# Substitutions in a minibinder against a YbjN domain-containing protein

The target was a YbjN domain-containing protein from an unclassified Desulfosporosinus, or possibly one domain of that protein.

Target sequence: MTGGRIYQVQEILDHEGWNYERKDNDILLVASFRTKKWKMVISCEGERRVCCFSVFPWACSEDKLIGIWEALNELNLAQRIGCFMINTADRRVVYRCGIHILDEYTSYEYIKEVLLSSVALVNANWDKVYSVIYGAG

Starting binder sequence: DSSKSFSELFIEAYSALVILEQNGSDDDRAAFREALRGFKNKKLSPSQIRFLSRLFGDDFIRMLNR

The predicted pose of the binder on its target:
């Protein structure tokens, strides 16, 4: 039943009133909180994994990648869950957080929690990521 | 404001917790505690109370017991 997790994601997003597009096992949306907007991809791999990717809306120049990697390592040392990374194809910072779903009775709540905590993590680290991209990194 | 959704309250409290865990200042703890007070007048299921108590710890439990 590989489709069960993605249907739960759709149900959560429908309940929250968030617009999204589904492509296969991925959900694509523009997430927002207060004045912040960013692209989010929610990927359902098999029945037991849900992974949330939040793409910050800033790209670094190619010649800054090595310095950015060092700065992201420092940012990640402060994180308790998930990680910040940079996609070298588009040079944008991505926050990734995923969970394994082990209990069918609580899967909806756990999926909702990873989605909301990803929004919170992006919100809390917004200025730090901006500084990593544009600061003396 | 009691009109905020559960999801909005959760995002605010979790954001404040992340900042508190990174910096640890008295102002950050005060902001976290203030965000938690938003749940005071929210109807929460027993499972939501258990989850939020485990996630947010003693500050949430104390907020509920006032």
């Amino acid at each position: 039943m590989t489709g069960g997790r993605i249907y739960q994601v759709q149900e959560i997003l429908d309940h929250e009133g968030w617009n999204y597009e589904r492509k296969d096992n991925d959900i694509l949306l523009v997430a927002s909180f207060r004045t912040k907007k960013w692209k989010m991809v929610i990927s359902c791999e098999g029945e037991r994994r849900v992974c949330c990717f939040s793409v910050f809306p800033w790209a670094c120049s190619e010649d800054k990648l090595i310095g950015i990697w060092e700065a992201l390592n420092e940012l990640n040392l402060a994180q308790r869950i998930g990680c910040f990374m940079i996609n070298t194809a588009d040079r944008r910072v991505v926050y990734r957080c995923g969970i394994h779903i082990l209990d069918e009775y609580t899967s909806y709540e756990y999926i909702k929690e990873v989605l909301l905590s990803s929004v919170a993590l992006v919100n809390a680290n917004w200025d730090k990521v901006y500084s990593v991209i544009y600061g003396a990194g | 404001d009691s009109s905020k959704s559960f999801s909005e309250l959760f995002i605010e409290a979790y954001s404040a917790l992340v900042i508190l865990e990174q910096n640890g200042s008295d102002d950050d703890r005060a902001a976290f505690r203030e965000a938690l007070r938003g749940f005071k007048n929210k109807k929460l299921s027993p499972s939501q109370i258990r989850f939020l108590s485990r996630l947010f710890g003693d500050d949430f439990i104390r907020m509920l017991n006032r």

All structures and outcomes described here were computed predictions, and none was measured in the laboratory.

## Helix 1 beside the target's Arg80 and Ala124

The first candidate carried V18I and ranked about level with the starting design. Val18, on the binder's helix 1, lay against the target's Leu121 and Ala124. The larger isoleucine also reached Ala120, but the binder's Tyr14 lost contact with Leu121, so one hydrophobic contact may simply have replaced another. The starting design remained the current lead.

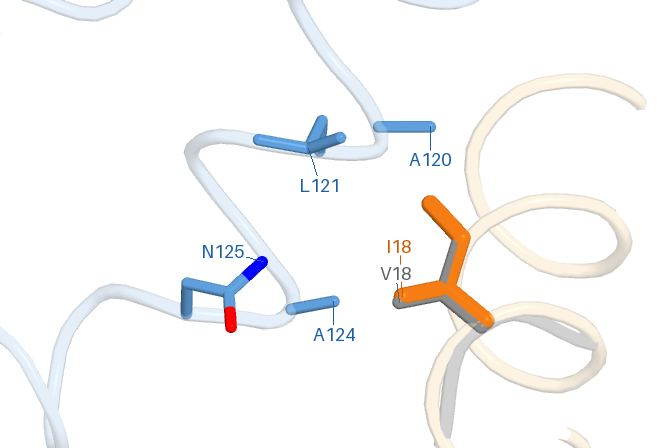
V18I beside the target's Ala120, Leu121 and Ala124, with the old side chain in gray, the new one in orange and target residues in blue. Here and below, any dashes link polar atoms that lie close in one sampled model; the text goes by what most predictions agree on, which may be fewer bonds.

F10L/V18I/I19A/E21L was predicted to bind far more weakly and was discarded. All four positions lay on helix 1, where Phe10 had rested on the target's Leu116, Ile19 had met Ala124, and Glu21 had formed a salt bridge with Arg80. The candidate could not be placed reliably, leaving its contacts unknown. Since V18I alone had been neutral, the other substitutions, or their combination with it, were the likelier cause.

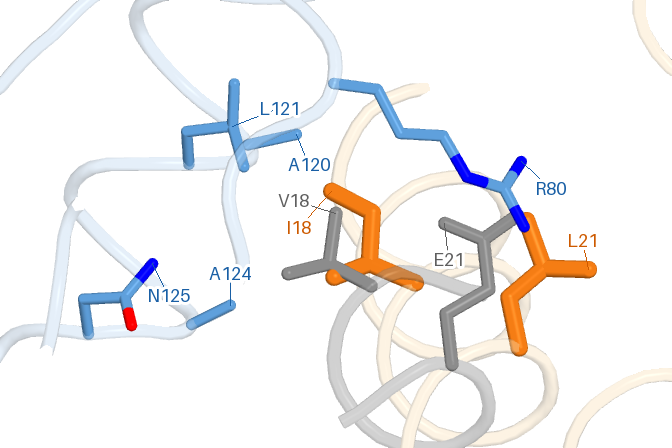
V18I and E21L with the target's Arg80, Leu121 and Ala124.

With V18T/E21R/L55Q/L64Y, the modelled interface improved, and this candidate became the current lead. Thr18 kept valine's contacts, while Arg21 replaced the salt bridge to the target's Arg80 with a normally unfavorable pairing of like charges. On helix 3, Gln55 lay against the target's Glu113 and hydrogen-bonded to it, whereas leucine had made no lasting contact. Position 64, on helix 4, stayed out of the interface. The new hydrogen bond was a plausible source of the gain, although it was not tested separately.

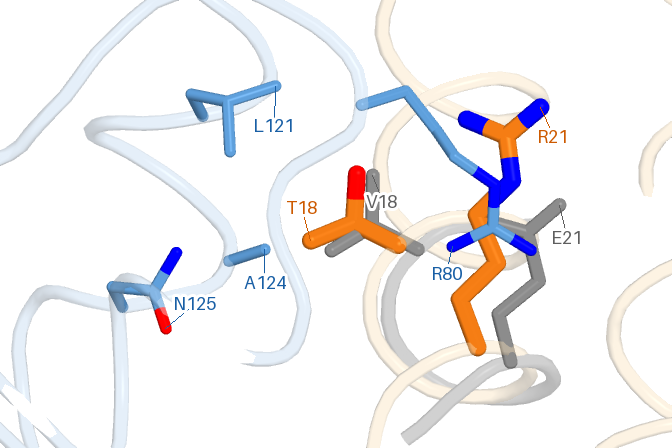
V18T and E21R near the target's Arg80, Leu121 and Ala124.

## Helix 3 and the target's Glu109 and Glu113

F51M ranked higher and was carried forward. On helix 3, Phe51 had lain against the target's Glu109 and Glu113, whereas methionine met Lys112 and Glu113. Glu109 now received a hydrogen bond from the binder's Ser47 and a salt bridge from its Arg50. Exchanging a rigid ring for a flexible chain may have let these polar neighbors approach the acidic patch.

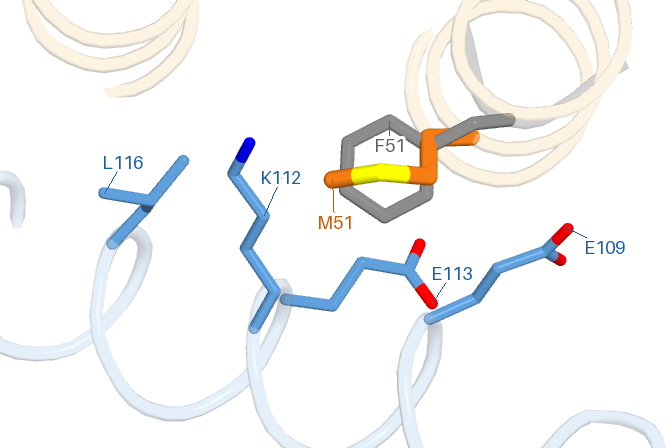
F51M among the target's Glu109, Lys112, Glu113 and Leu116.

## The face of helix 1 and positions beyond it

The modelled interface deteriorated sharply with E8Q/F10L/I19A/R21K, which was not kept. In the current lead, these helix 1 residues had met the target's Phe33, Leu116, Ala124 (only lightly) and Arg80, respectively. No dependable binding arrangement emerged for the candidate. F10L and I19A had now appeared together in two large losses, suggesting a cost to shrinking these hydrophobic side chains without showing which mattered.

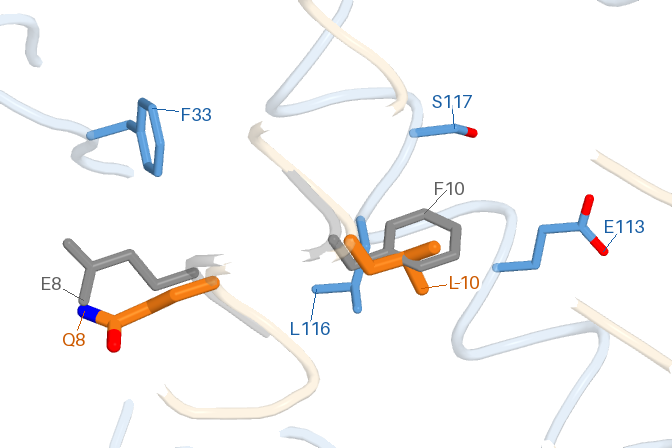
F10L and E8Q with the target's Phe33, Glu113, Leu116 and Ser117.

S25T left the ranking essentially unchanged and was not adopted. Neither serine nor threonine at this binder loop position engaged the target consistently, so the extra methyl group presumably had little to act on. An added contact between the binder's Met51 and the target's Glu109 brought no evident benefit.

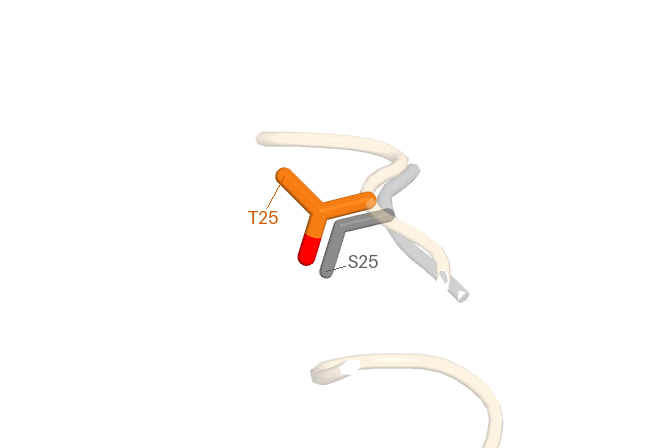
S25T in a binder loop, with no target residue near enough to draw.

F6D/Y14N/R21E/M51Y ranked far lower and was set aside. On helix 1, Asp6 lost phenylalanine's faint contact with the target's Lys112, and Glu21 only grazed Arg80. The binder's Tyr14 had covered Ser117, Ala120 and Leu121; asparagine hydrogen-bonded to Ser117 and kept Ala120 but no longer reached Leu121. On helix 3, Tyr51 retained only the contact with Glu113. The binder also shifted, losing the hydrogen bonds from its Ser15 to the backbone of Ala120 and from its Ser47 to Glu109, so the damage could not be traced to one site.

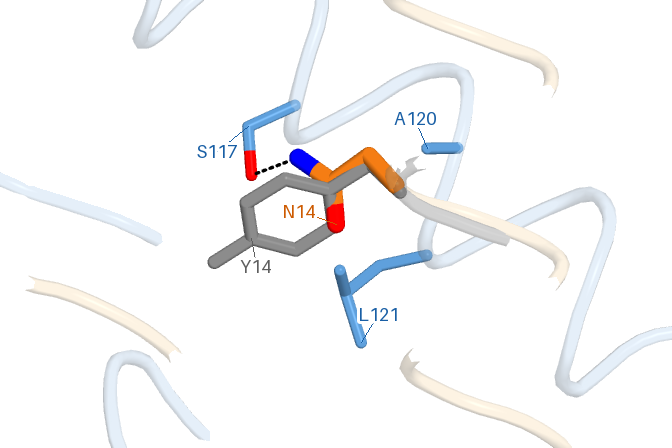
Y14N opposite the target's Ser117, Ala120 and Leu121.

Predicted binding was also much weaker for F10A/Y14K, and the current lead stood. Ala10 scarcely reached the target's Leu116, which the phenylalanine ring had covered. Lys14 still lay along the target's Ala120 and Leu121 but lost Ser117, and the binder's Ser47 parted from Glu109. Reduced hydrophobic packing and a charge placed on a largely nonpolar surface could each have contributed.

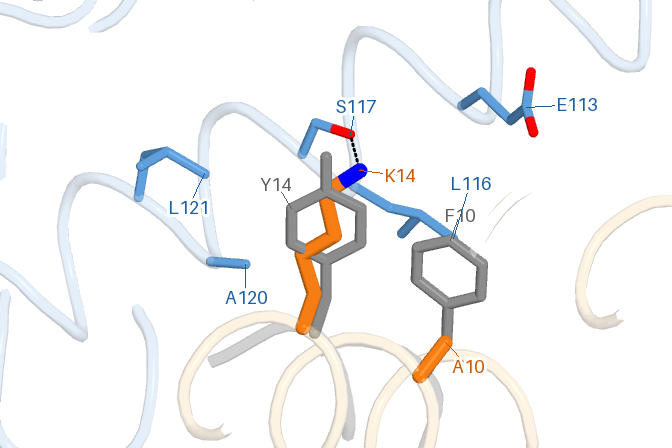
Y14K and F10A with the target's Leu116, Ser117, Ala120 and Leu121.

R33L made no appreciable difference to the modelled interface and was not retained. The binder's position 33 lay on helix 2 and had no stable contact with the target as either arginine or leucine, which probably explained why removing its charge mattered so little.

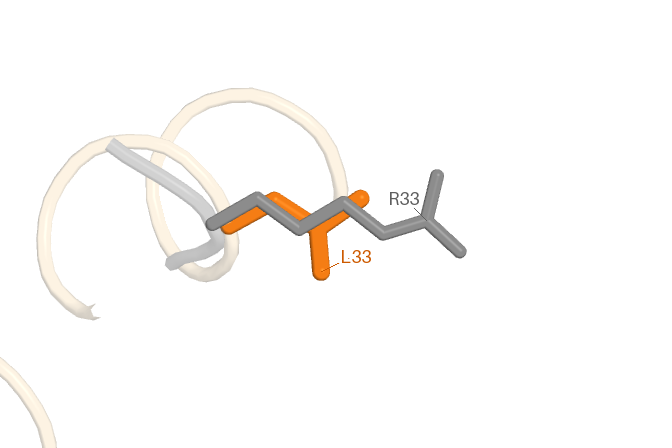
R33L on the binder's helix 2, with no target residue near enough to draw.

## Helix 1 at the target's Phe33 and Leu116

S7Y/I11T/R21W/M51N ranked far below the current lead and was dropped. The binder's Ser7 had hydrogen-bonded to the target's Glu16 and touched Leu116, while its Ile11 had sat among the target's Phe33, Leu116, Val119 and Ala120. The candidate put bulky rings at positions 7 and 21 and polar groups in place of Ile11 and Met51. Its placement on the target was too uncertain for contacts to explain the loss.

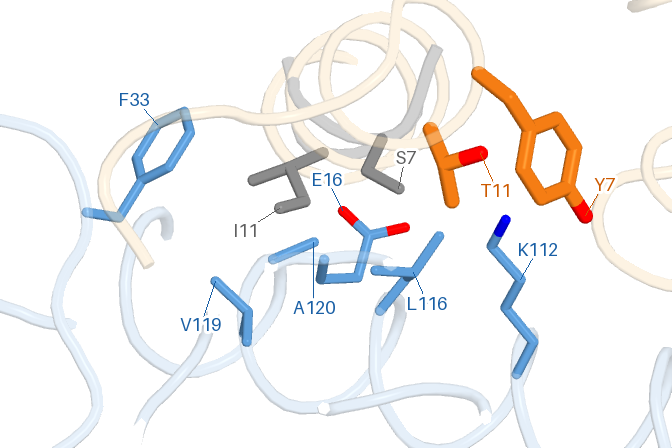
I11T and S7Y, overlaid on the earlier design's pose, near the target's Glu16, Phe33, Leu116 and Val119.

I11S alone caused a large deterioration of the modelled interface and was rejected. Serine still touched the target's Phe33 and formed a hydrogen bond to the backbone of Leu116, but gave up isoleucine's packing against Leu116, Val119 and Ala120. The binder's Ser15 also lost its hydrogen bond to Ala120, though it now rested against that residue. This single substitution suggested that position 11 was a hydrophobic anchor, for which a new hydrogen bond was poor compensation.

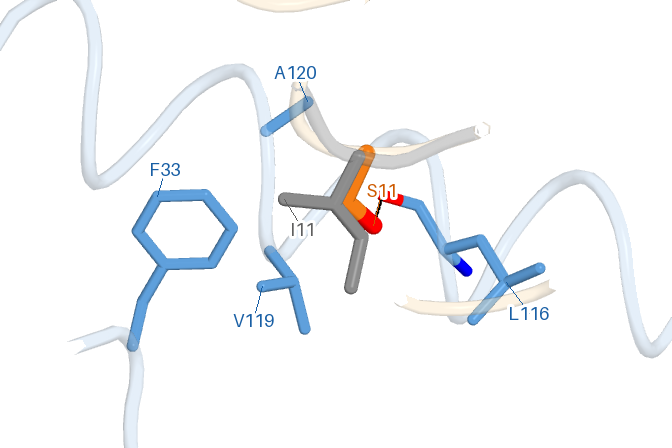
I11S among the target's Phe33, Leu116, Val119 and Ala120.

## The binder's ends and the target's Glu109

K4M/S47A ranked on a par with the current lead, which was kept. Near the binder's N-terminus, Met4 brushed the target's Arg34, where lysine had made no steady contact. On helix 3, Ala47 stayed against the target's Glu109 but lacked the hydroxyl for serine's hydrogen bond, and the binder's Arg54 lost its salt bridge to the same glutamate.

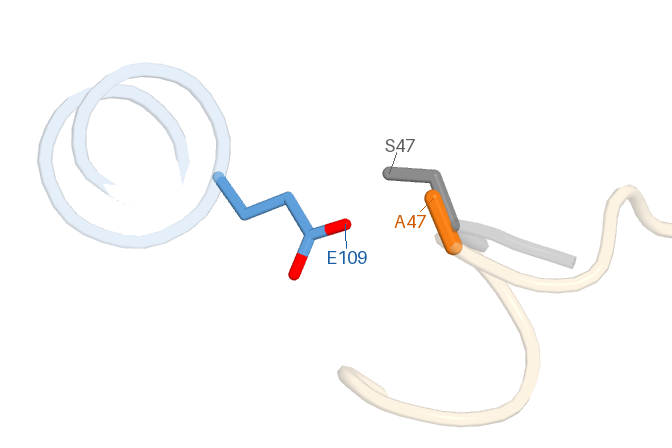
S47A beside the target's Glu109.

Predicted binding was likewise about the same for S47A/R66Q, which was not taken forward. The binder's C-terminal residue 66 made no lasting target contact in either form. Ala47 only skimmed the target's Glu109, and the same hydrogen bond and salt bridge disappeared, while the binder's Met51 gained contact there. Together, the two candidates suggested that these polar links were dispensable, perhaps because water competes well for such groups.

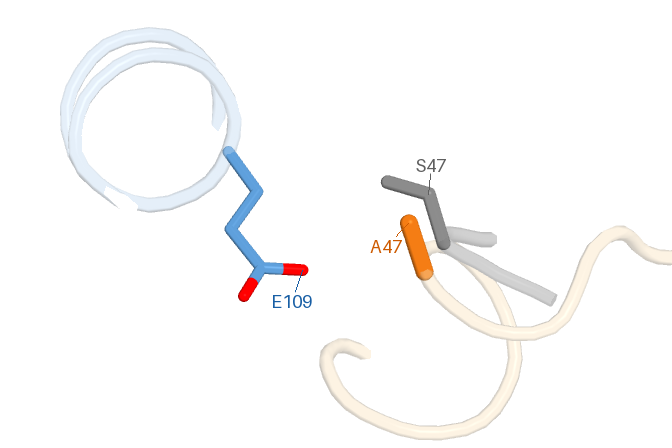
S47A, from S47A/R66Q, with the target's Glu109.

## Helix 1 from the target's Ser117 to Arg80

Y14V held the ranking roughly steady and did not displace the current lead. Of tyrosine's contacts with the target's Ser117, Ala120 and Leu121, valine kept only Ala120, and the binder's Gln55 also let go of Glu113. The aromatic ring therefore seemed unnecessary when a nonpolar residue took its place. The result also cautioned against giving the Gln55 hydrogen bond too much credit for the earlier gain.

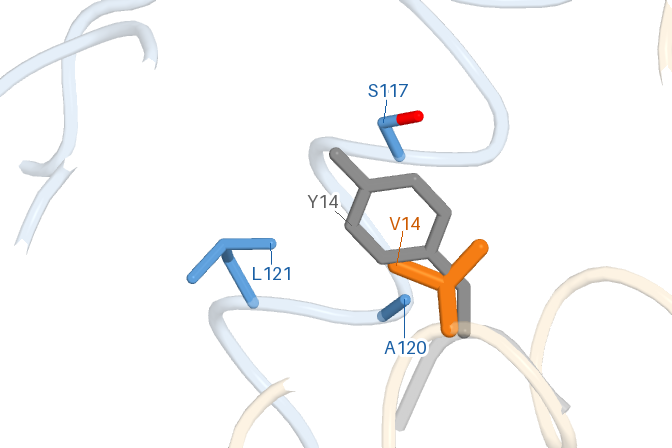
Y14V opposite the target's Ser117, Ala120 and Leu121.

R21D/Q48E was predicted to bind more tightly and became the current lead. The binder's Arg21 had held a positive charge next to the target's Arg80; aspartate formed a salt bridge instead, and the binder's Leu17 also settled against Arg80. Position 48, on helix 3, had no consistent target contact before or after. Turning repulsion into attraction was the likeliest explanation, although R21D was not tested alone and an acidic residue here had not rescued F6D/Y14N/R21E/M51Y.

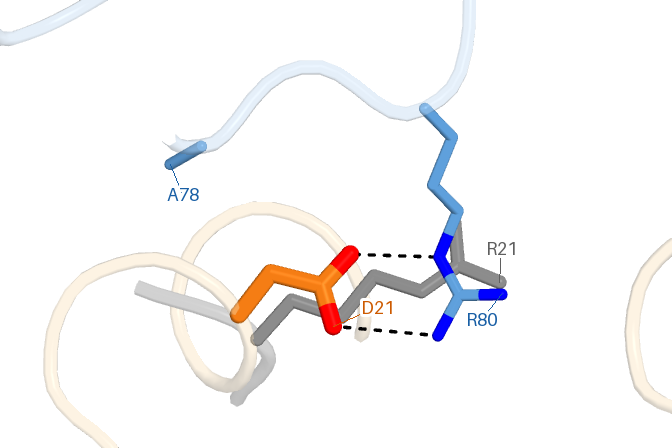
R21D near the target's Ala78 and Arg80.

## Helices 3 and 1 along the target's Glu109 to Ala124

M51W/R54F ranked lower and was not kept. Trp51 preserved methionine's contacts with the target's Lys112 and Glu113 and added a hydrogen bond to the latter, but lost Glu109. The binder's Arg54 had formed salt bridges with Glu109 and Glu113 and leaned on Tyr110, whereas phenylalanine engaged none of them. The binder's Ser47 and Arg50 also lost their bonds to Glu109. Two aromatic rings apparently suited this acidic surface less well than a flexible chain and a positive charge.

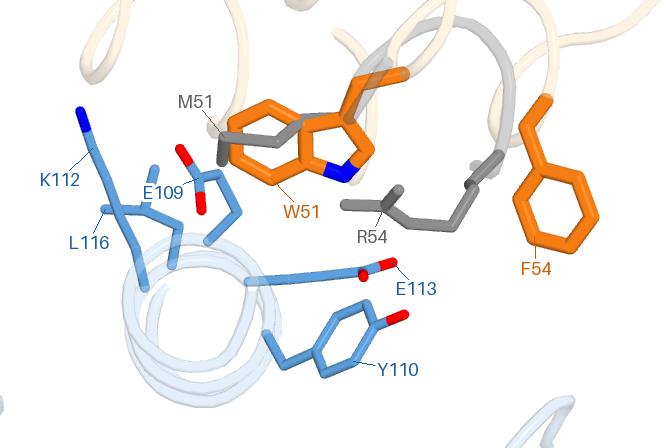
M51W and R54F with the target's Glu109, Tyr110, Lys112 and Glu113.

With I11V/Y14E/R50I/M51Y, the modelled interface deteriorated severely, and the current lead was retained. The substitutions shortened the binder's Ile11 anchor, put a charge where its Tyr14 had covered the target's Ala120 and Leu121, removed an arginine paired with Glu109, and restored a ring at position 51. Any of these might have been costly, but no trustworthy model of the complex was available to distinguish them.

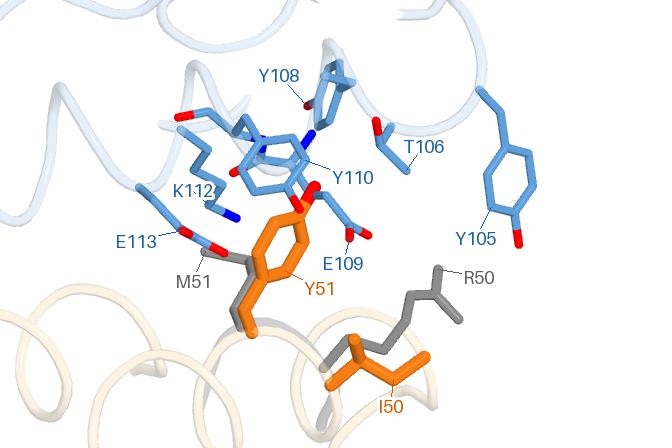
M51Y and R50I, overlaid on the earlier design's pose, near the target's Glu109, Tyr110, Lys112 and Glu113.

Y14L produced no clear change in predicted binding and was not adopted. Leucine reproduced tyrosine's contacts with the target's Ser117, Ala120 and Leu121, and the binder's Thr18 regained contact with Leu121. As with valine, an aliphatic side chain appeared sufficient at this helix 1 position.

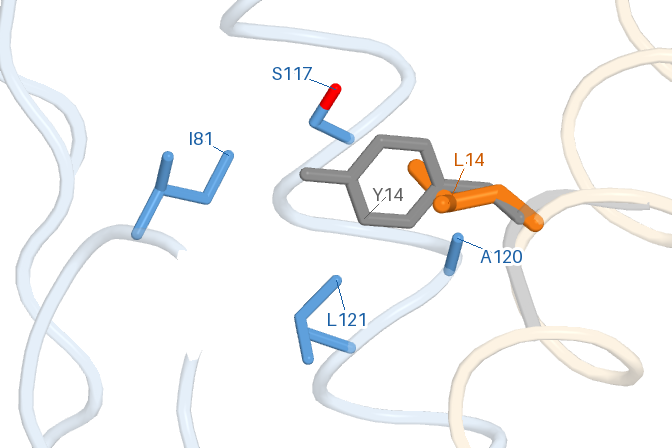
Y14L with the target's Ile81, Ser117, Ala120 and Leu121.

I11V/T18M was predicted to bind more weakly and was discarded. Val11 touched the same target residues as isoleucine despite being a carbon smaller. Met18 reached the target's Leu121 as well as Ala124, while the binder's Tyr14 lost Leu121, as it had without penalty in V18I. The contacts did not clearly explain the decline, which could have reflected looser filling at position 11 or crowding at position 18.

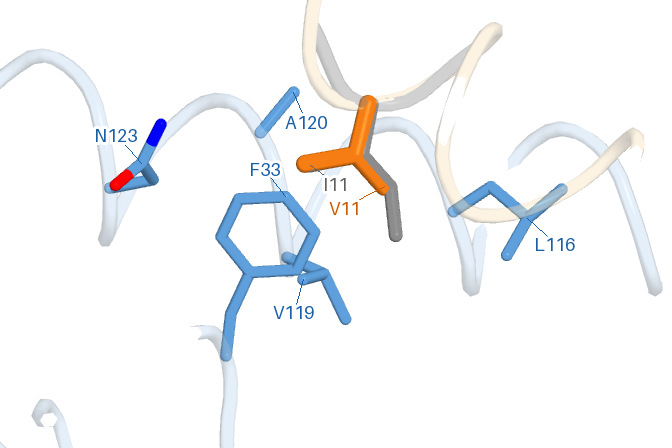
I11V among the target's Phe33, Leu116, Val119 and Ala120.

## The interface as a whole

The best design was the candidate that introduced R21D/Q48E. It differed from the starting design by V18T/E21D/Q48E/F51M/L55Q/L64Y, ranked far higher than that design, and had a confidently predicted interface.

Final binder sequence: DSSKSFSELFIEAYSALTILDQNGSDDDRAAFREALRGFKNKKLSPSEIRMLSRQFGDDFIRMYNR

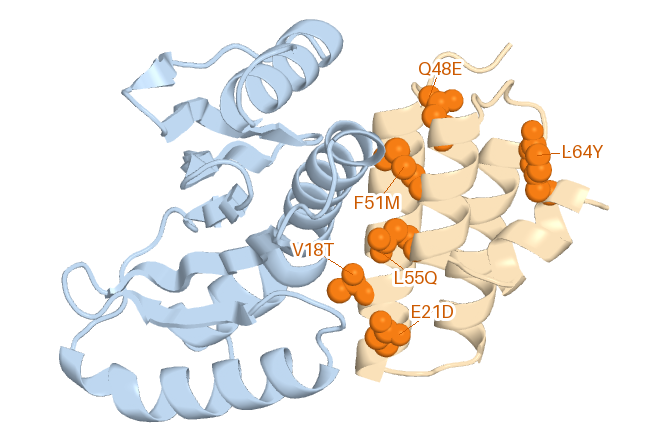
The whole final complex, with the target in pale blue, the binder in pale orange and the side chains that differ from the start as orange spheres.

The predictions favored a binder whose helix 1 laid a hydrophobic face over the target's Phe33 and its helix from Leu116 to Ala124. Isoleucine at binder position 11 was the best-supported anchor. Position 14 accepted tyrosine, leucine or valine, and position 18 accommodated valine, isoleucine or threonine. Keeping Phe10 and Ile19 also appeared prudent, although they were changed only alongside other residues. Around this core, the best design retained polar links from its Ser7 to the target's Glu16, Glu8 and Glu12 to Arg34, Ser15 to Ala120 and Asn123, and Gln22 to Asn125 and Lys128, none of them tested in isolation.

On either side of the core, the predictions favored complementary charge: aspartate at binder position 21 facing the target's Arg80, and arginines at positions 50 and 54 facing the patch formed by Glu109 and Glu113. Methionine was preferred to phenylalanine at position 51, whereas the hydrogen bonds from the binder's Ser47 and Gln55 seemed optional. The clearest thing to avoid was a small polar residue at position 11. Evidence from combined substitutions also argued against asparagine or charged residues at position 14, smaller side chains at position 10, and added aromatic bulk on helix 3 opposite the acidic patch.